The target was the bacterial UPF0102 protein UW61_C0043G0005.

Target sequence: MKKLNTEMGRRGEKIASEFLAKKGYRILARNFRTRFGEIDLIAAKDGILVFVEVKLKVGDDFGTPEEMIDRKKVRQIEKTAQSFLMENPEYESRYESLRIDAVCIVLDAGGQVKRISQYENIGF

Starting antibody Fv, with each chain numbered sequentially: VH: QVQLVQSGAEVKKPGASVKVSCKAFGFTNLLTKYHWVRQAPGQGLEWVGWIRLLNGKTNYAQKFQGRVTMTRDTSISTAYMELSRLRSDDTAVYYCARPNEDTAESGGLAYWGQGTMVTVSS VL: DIQMTQSPSSVSASVGDRVTIACRASQSISNKLNWYQQRPGKAPQLLIYAASSLASGVPSRFSGSGSGTDFTLTINSLQPEDFATYYCQQGYSFPYTFGGGTKLEIK

A model of the two together, with the target as the first chain:
């Protein structure tokens, strides 16, 4: 369980980072952790700093964004983002806007990517 | 639909302080910087500073350092600007403004409050 | 601080005319130049961002061009509602700074 979940998590983050890079995002940090929680990816595009939650599932699709990401997790991400900005004050100055997104990945039974979806602005 | 609504006009004497509020309505993203810009009667626009509501971080134009304080209350989506030791040349309309996602990289201020007239006279 | 110089300070024109307003930055600001319209007694409204992109709801008779230090706002076929004051603003670095304004008046 620990090794399998860690490998699946690393694969999800790799798939998500490549997906975002192809969409023009610059990946700034991965697996940023504090006592409040963790953020899977931190990326930037067009003056916006984006904190990304990565979800990976084998089989059926995720359903609606509201069913996939709850408000407790969003608040945890918001607190962790505050810590990131405290540790990286140059990003506070550089980016006018912040955003919280989810990247949801569905794999088929053979382990191939079936679908990748990005849900923007889930922080409220 | 979306709007920034500011507190009402103020008349103050020199040496006093004024606190202006800016409440955000209907915005889907409140994690941006809120800027304050003033305009003296018959004159141009002057940037005062910004506050980010998420963490309360600020950046002030040098001419206002030591006299301006920006704060926020995230529970009511409101930014505040307080200017102390008022002088007659602080008489101006004070605006709050913010970008949207399209204008953020260029620093374009897409939304403006209606303005708050602050008059400083003896 | 980056200084923004606008010219002319005022211009008289008639409905249907084409008007050009210039803005110069004291150093390169890339394309981070924004234009605003302000009618008397009203807050500024964003017209153009990133030198040439029209803000939402802005009529196509407005256009912007330039990069680096020299920028232009053009208004084609002036309408009665276009008689206002126009400001440029750099968003490259803090403090954000504005040009001195250009008042567009009915001839």
């Amino acid at each position: 369980m620990k090794k399998l979940n860690t490998e699946m998590g690393r694969r999800g983050e790799k798939i998500a980072s490549e997906f975002l890079a192809k969409k023009g995002y610059r990946i700034l940090a991965r697996n940023f952790r504090t006592r409040f929680g963790e953020i899977d990816l931190i990326a930037a595009k067009d003056g916006i700093l984006v904190f990304v939650e990565v979800k990976l599932k084998v089989g059926d699709d995720f359903g609606t964004p509201e069913e996939m990401i709850d408000r407790k997790k969003v608040r945890q991400i918001e607190k962790t983002a505050q810590s990131f900005l405290m540790e990286n004050p140059e990003y506070e100055s550089r980016y006018e806007s912040l955003r919280i997104d989810a990247v949801c990945i569905v794999l088929d039974a053979g382990g191939q990517v079936k679908r990748i979806s990005q849900y923007e602005n889930i922080g409220f | 639909q979306v709007q920034l609504v500011q507190s009402g006009a103020e008349v103050k004497k020199p040496g006093a302080s004024v606190k202006v509020s800016c409440k955000a309505f209907g915005f889907t993203n409140l994690l941006t910087k809120y800027h304050w810009v003033r305009q003296a009667p018959g004159q141009g626009l002057e940037w005062v500073g910004w506050i980010r509501l998420l963490n309360g971080k600020t950046n002030y134009a040098q001419k206002f350092q030591g006299r301006v304080t920006m704060t926020r209350d995230t529970s009511i989506s409101t930014a505040y600007m307080e200017l102390s030791r008022l002088r007659s040349d602080d008489t101006a309309v004070y605006y709050c403004a913010r970008p949207n996602e399209d204008t953020a990289e260029s620093g374009g201020l897409a939304y403006w409050g209606q303005g708050t007239m602050v008059t400083v006279s003896s | 601080d980056i200084q923004m110089t606008q010219s002319p300070s005022s211009v008289s024109a008639s409905v249907g005319d084409r008007v050009t307003i210039a803005c110069r930055a004291s150093q390169s600001i890339s394309n981070k130049l924004n234009w605003y319209q302000q009618r008397p007694g009203k807050a500024p409204q964003l017209l153009i961002y990133a030198a040439s992109s029209l803000a939402s709801g802005v009529p196509s008779r407005f256009s912007g061009s330039g990069s680096g230090t020299d920028f232009t706002l053009t208004i084609n076929s002036l309408q009665p509602e276009d008689f206002a004051t126009y400001y440029c603003q750099q968003g490259y670095s803090f403090p954000y700074t504005f040009g001195g304004g250009t008042k567009l008046e009915i001839k």

All structures and effects on binding were predicted by computer rather than measured.

## Round 1: heavy 32 and 105

Heavy T32L and E105K together were predicted to be severely damaging. Heavy Thr32 had hydrogen-bonded to target Ser97 and the Glu96 backbone, while heavy Glu105 had sat near the like charge of target Asp46. Leucine has no hydroxyl to offer, but the variant could not be placed reliably, and neither edit could be blamed alone.

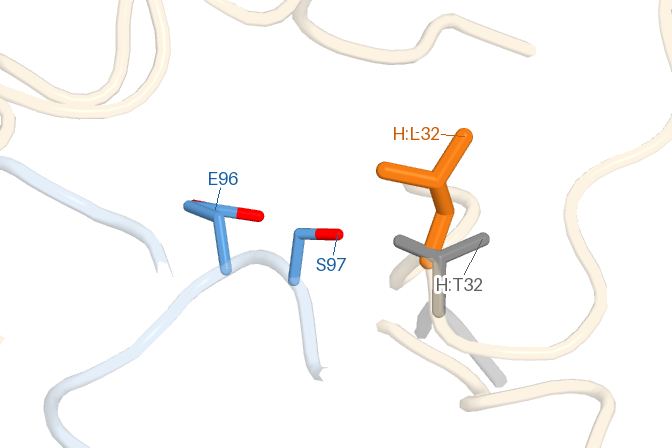
Heavy T32L near target Glu96 and Ser97, with the old side chain gray, the new one orange and the target's residues blue. Here and below, any dashes link polar atoms that lie close in one sampled model; the description keeps to bonds found in a majority of the models.

## Round 2: heavy 33 and 99

Pairing heavy K33V with P99R was predicted to destabilize the complex greatly. Heavy Lys33 had hydrogen-bonded to the backbone of target Glu92 and Ser93, and heavy Pro99 had rested against target Glu96. No trustworthy arrangement emerged; losing lysine's reach or crowding in an arginine might have been responsible.

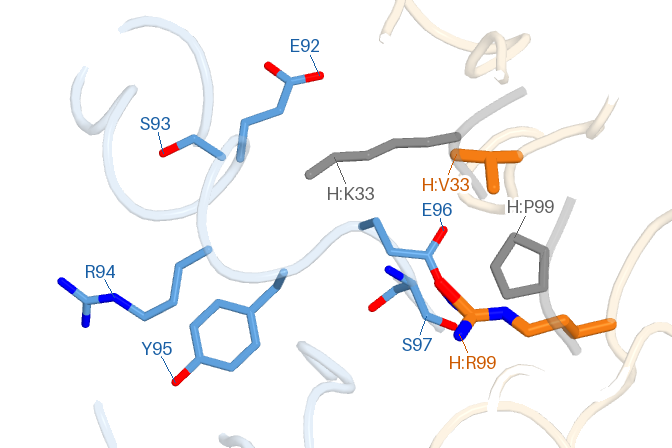
Heavy K33V and P99R beside the target stretch from Glu92 to Ser97.

## Round 3: light 94

For light F94R, the prediction was highly damaging. The phenylalanine had only grazed target Ser93 and Glu96, so its contacts did not explain why the modelled binding mode became uncertain.

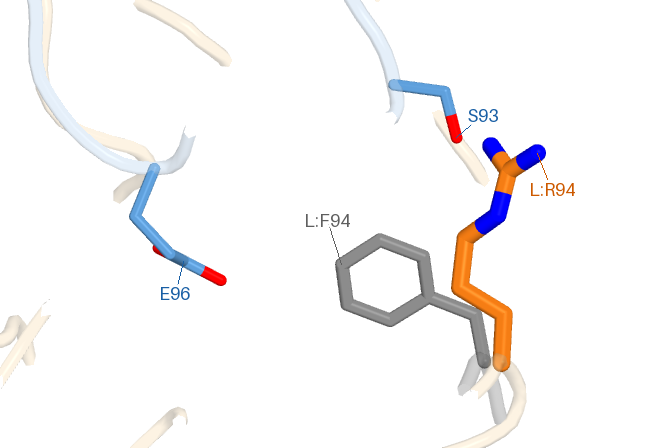
Light F94R, laid onto the earlier design's pose, near target Ser93 and Glu96.

## Round 4: heavy 29

Heavy N29H was predicted to be strongly destabilizing. The asparagine had hydrogen-bonded to the backbone of target Leu98. A bulkier ring may have fitted poorly there, though no dependable structure could confirm it.

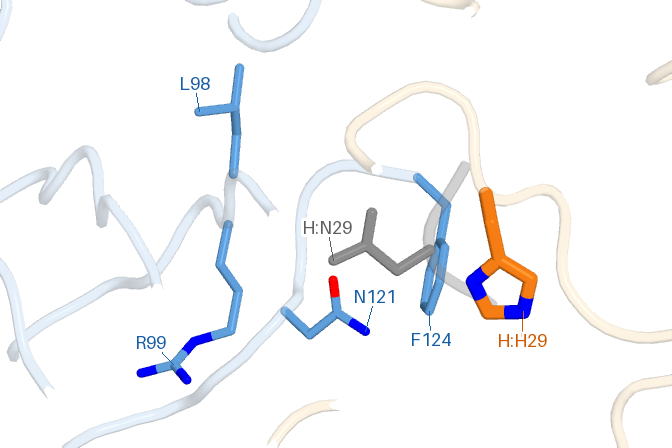
Heavy N29H with target Leu98, Arg99, Asn121 and Phe124.

## Round 5: heavy 55

Heavy N55T was predicted to stabilize the complex. Threonine kept the hydrogen bond to target Glu92 and also packed against it, as a hydroxyl with a neighbouring methyl can. Elsewhere, heavy Thr28 settled against target Asn121, and heavy Leu31 replaced heavy Asn29 in bonding to the target Leu98 backbone. This became the best design so far.

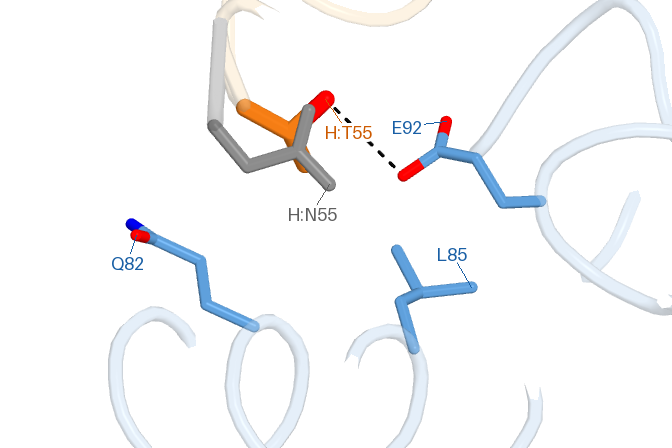
Heavy N55T with target Gln82, Leu85 and Glu92.

## Round 6: heavy 54

Next came heavy L54Q, which was predicted to be damaging. Leucine had lain against target Gln82; glutamine met target Phe124 instead, and heavy Thr28 lost its packing with target Asn121. The nonpolar side chain apparently suited this spot better.

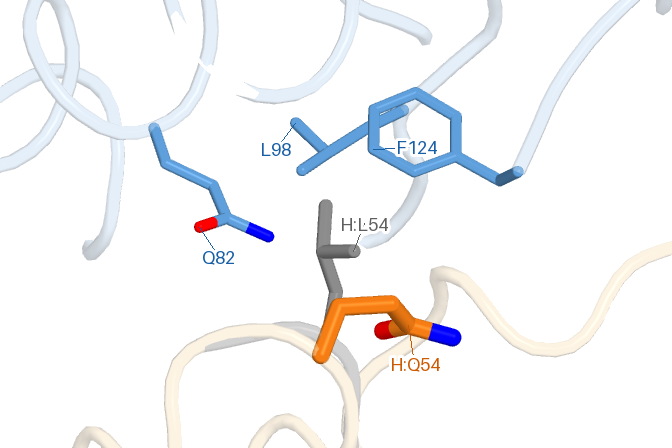
Heavy L54Q among target Gln82, Leu98 and Phe124.

## Round 7: heavy 52 and light 96

Combining heavy R52L with light Y96R sharply destabilized the predicted complex. Heavy Arg52 had formed a salt bridge with target Glu92 and hydrogen bonds to the target backbone at Glu92, Tyr95 and Glu96. Light Tyr96 had hydrogen-bonded to target Glu96. Leucine cannot reproduce arginine's polar network, but with two edits and no credible placement, the cause stayed open.

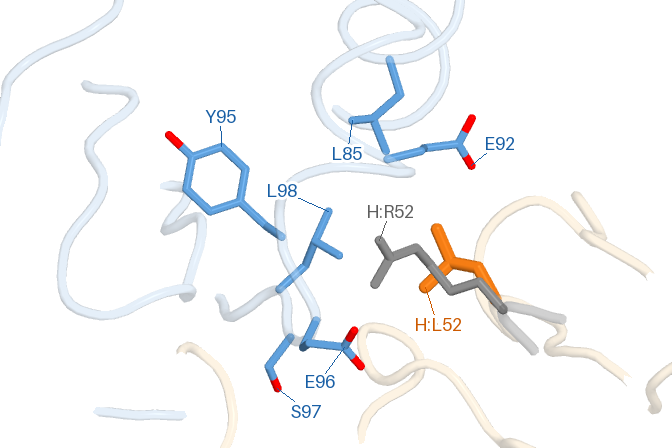
Heavy R52L facing target Glu92, Tyr95, Glu96 and Leu98.

## Round 8: heavy 28 and 52

Heavy T28N with R52G was predicted to be very damaging. Heavy Thr28 had hydrogen-bonded to target Asn121, and glycine removed the whole side chain of heavy Arg52. The new interface was unresolved. Both pairs lacking this arginine had fared badly, suggesting its importance without isolating it.

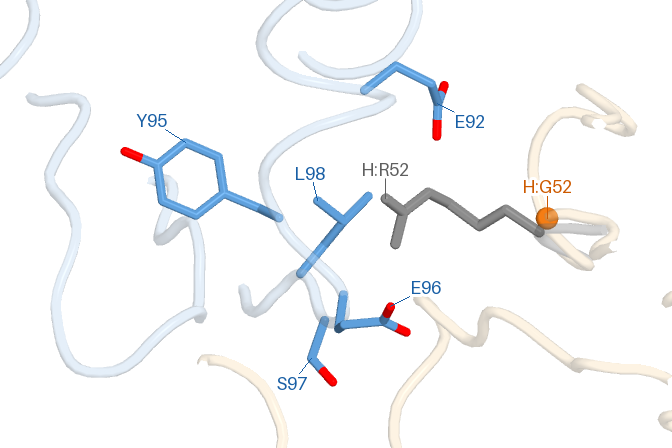
Heavy R52G, superimposed on the earlier design's pose, with target Glu92, Tyr95, Glu96 and Leu98.

## Round 9: heavy 99 and 105

With heavy P99K and E105L, a large destabilization was predicted. The proline had touched target Glu96, and the glutamate target Asp46 and Gly47; their replacements could not be located with confidence. As in round 2, losing proline's rigidity might have disturbed the third heavy-chain binding loop, but the accompanying edit clouded that reading.

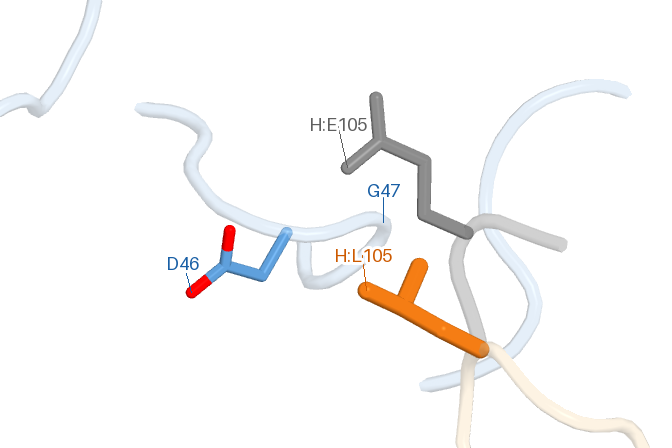
Heavy E105L beside target Asp46 and Gly47.

## Round 10: heavy 31

Heavy L31Y was predicted to be highly advantageous. Leucine had packed against target Leu98 and Arg99. Tyrosine spread across target Glu78, Leu98, Ile100 and Gly123, and hydrogen-bonded to target Glu78 and the Phe124 backbone. A broad ring with a polar tip seemed to suit this partly greasy, partly acidic patch. The edit joined heavy N55T in the best design so far.

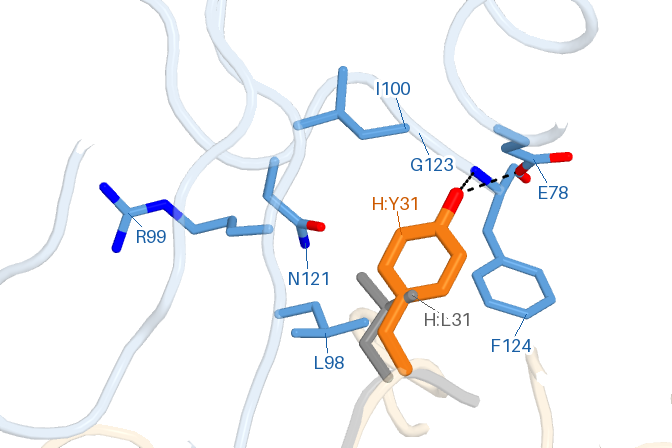
Heavy L31Y among target Glu78, Leu98, Ile100, Gly123 and Phe124.

## Round 11: heavy 31 and light 94

Together, heavy Y31N and light F94Y were predicted to destabilize the complex. Heavy Asn31 touched target Leu98 and Phe124 but no longer reached Glu78 or Ile100, and heavy Leu30 and Pro99 also lost packing. Light Tyr94 gained a hydrogen bond to target Glu96, apparently too little to compensate.

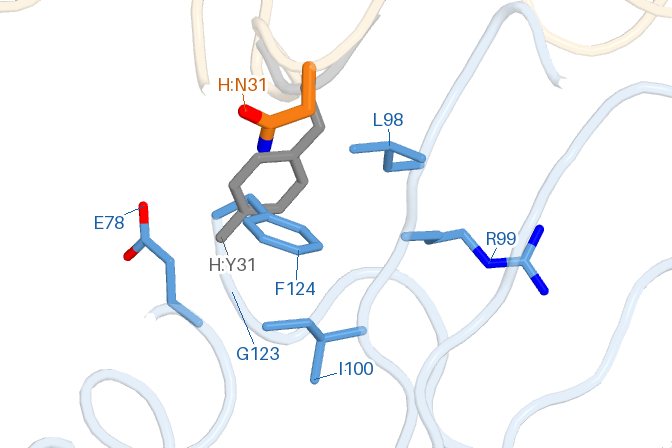
Heavy Y31N with target Glu78, Leu98, Ile100 and Phe124.

## Round 12: heavy 101

Heavy E101Y came out as damaging in the prediction. The glutamate, although close to target Glu120, had formed a salt bridge with target Arg99. Tyrosine lay against target Ile48, Ser97 and Arg99 and hydrogen-bonded to Asn121, while heavy Leu30 and Ala104 lost contacts. Those losses and the missing salt bridge probably outweighed the gains.

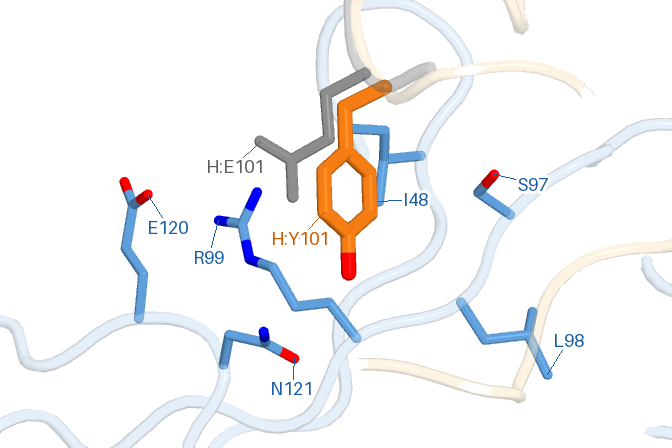
Heavy E101Y near target Ile48, Ser97, Arg99, Glu120 and Asn121.

## Round 13: heavy 28 and 105

Heavy T28D with E105R was predicted to be advantageous. Heavy Asp28 gave up threonine's hydrogen bonds to target Asn121 and only brushed the surface. Heavy Arg105 leaned against target Asp46, where glutamate had brought a like charge. Relief of that repulsion was plausible, although neither edit was tested alone. Both were carried forward.

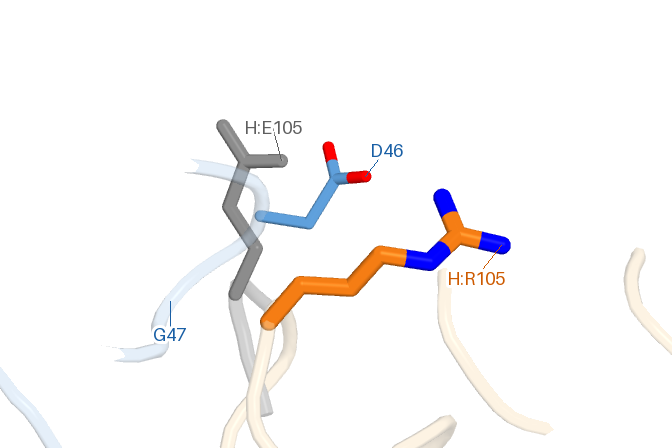
Heavy E105R next to target Asp46 and Gly47.

## Round 14: heavy 105

Heavy R105S was predicted to be tolerated, with essentially no change. Serine contacted target Asp46 as arginine had, suggesting that a positive charge was unnecessary here. The best design so far kept its arginine.

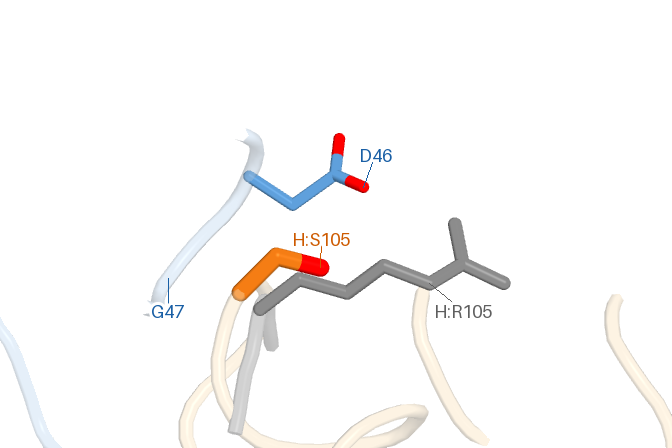
Heavy R105S next to target Asp46 and Gly47.

## Round 15: heavy 101

On the updated background, heavy E101Y was predicted to be neutral. Tyrosine again spread over target Ile48, Ser97 and Arg99, now hydrogen-bonding to the Leu98 backbone. Unlike in round 12, heavy Glu101 had no salt bridge to lose, which may explain the milder result. The glutamate stayed.

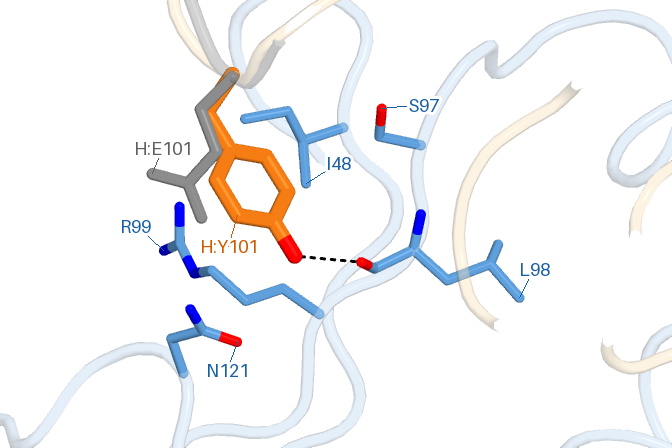
Heavy E101Y with target Ile48, Ser97, Leu98, Arg99 and Asn121.

## Round 16: heavy 31

Heavy Y31F was predicted to destabilize the complex severely. Phenylalanine retained most of the packing and the backbone bond to target Leu98, but lost the hydrogen bond to target Glu78. Since only the hydroxyl had been removed, that bond was probably central to tyrosine's advantage.

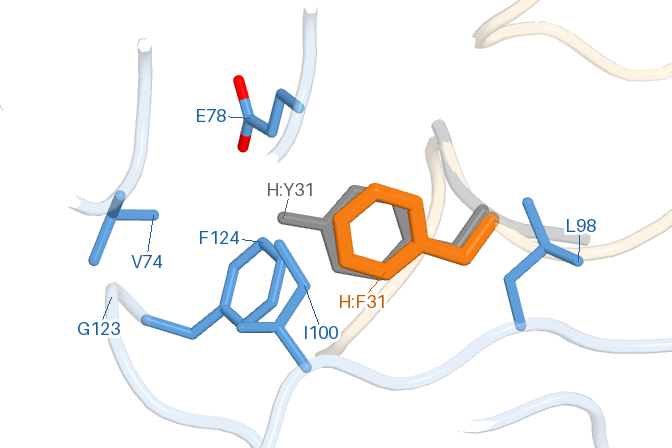
Heavy Y31F among target Glu78, Leu98, Ile100, Gly123 and Phe124.

## What this target wanted from a binder

The best design overall carried heavy T28D, L31Y, N55T and E105R, and was predicted to form a far more stable complex than the start, with a confidently modelled interface.

Final design: VH: QVQLVQSGAEVKKPGASVKVSCKAFGFDNLYTKYHWVRQAPGQGLEWVGWIRLLTGKTNYAQKFQGRVTMTRDTSISTAYMELSRLRSDDTAVYYCARPNEDTARSGGLAYWGQGTMVTVSS VL: DIQMTQSPSSVSASVGDRVTIACRASQSISNKLNWYQQRPGKAPQLLIYAASSLASGVPSRFSGSGSGTDFTLTINSLQPEDFATYYCQQGYSFPYTFGGGTKLEIK

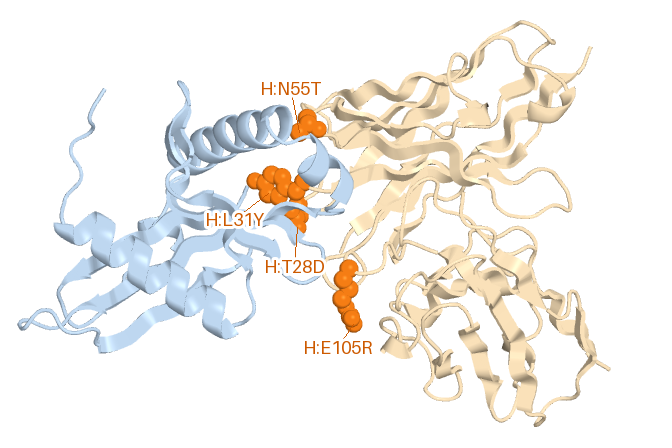
The whole final complex, with the target pale blue, the binder pale orange and the side chains that differ from the start as orange spheres.

Most clearly, the predictions favored tyrosine at heavy 31, its ring against target Leu98 and Ile100 and its hydroxyl reaching Glu78. Along target Glu92 to Ser97, the interface rested on hydrogen bonds from heavy Thr32, Lys33, His35, Arg52 and Thr55 and light Tyr96. Within that polar group, only the preference for threonine over asparagine at heavy 55 was isolated.

The predictions also favored nonpolar leucine over glutamine at heavy 54. At heavy 105, arginine and serine served about equally, and avoiding an acid beside target Asp46 may have helped. Tyrosine at heavy 101 added contacts without any predicted benefit.

The changes to avoid were removing the hydroxyl of heavy Tyr31, placing histidine at heavy 29 or arginine at light 94 and, on the weaker evidence of paired edits, dismantling the polar network or replacing heavy Pro99 with a long, basic side chain.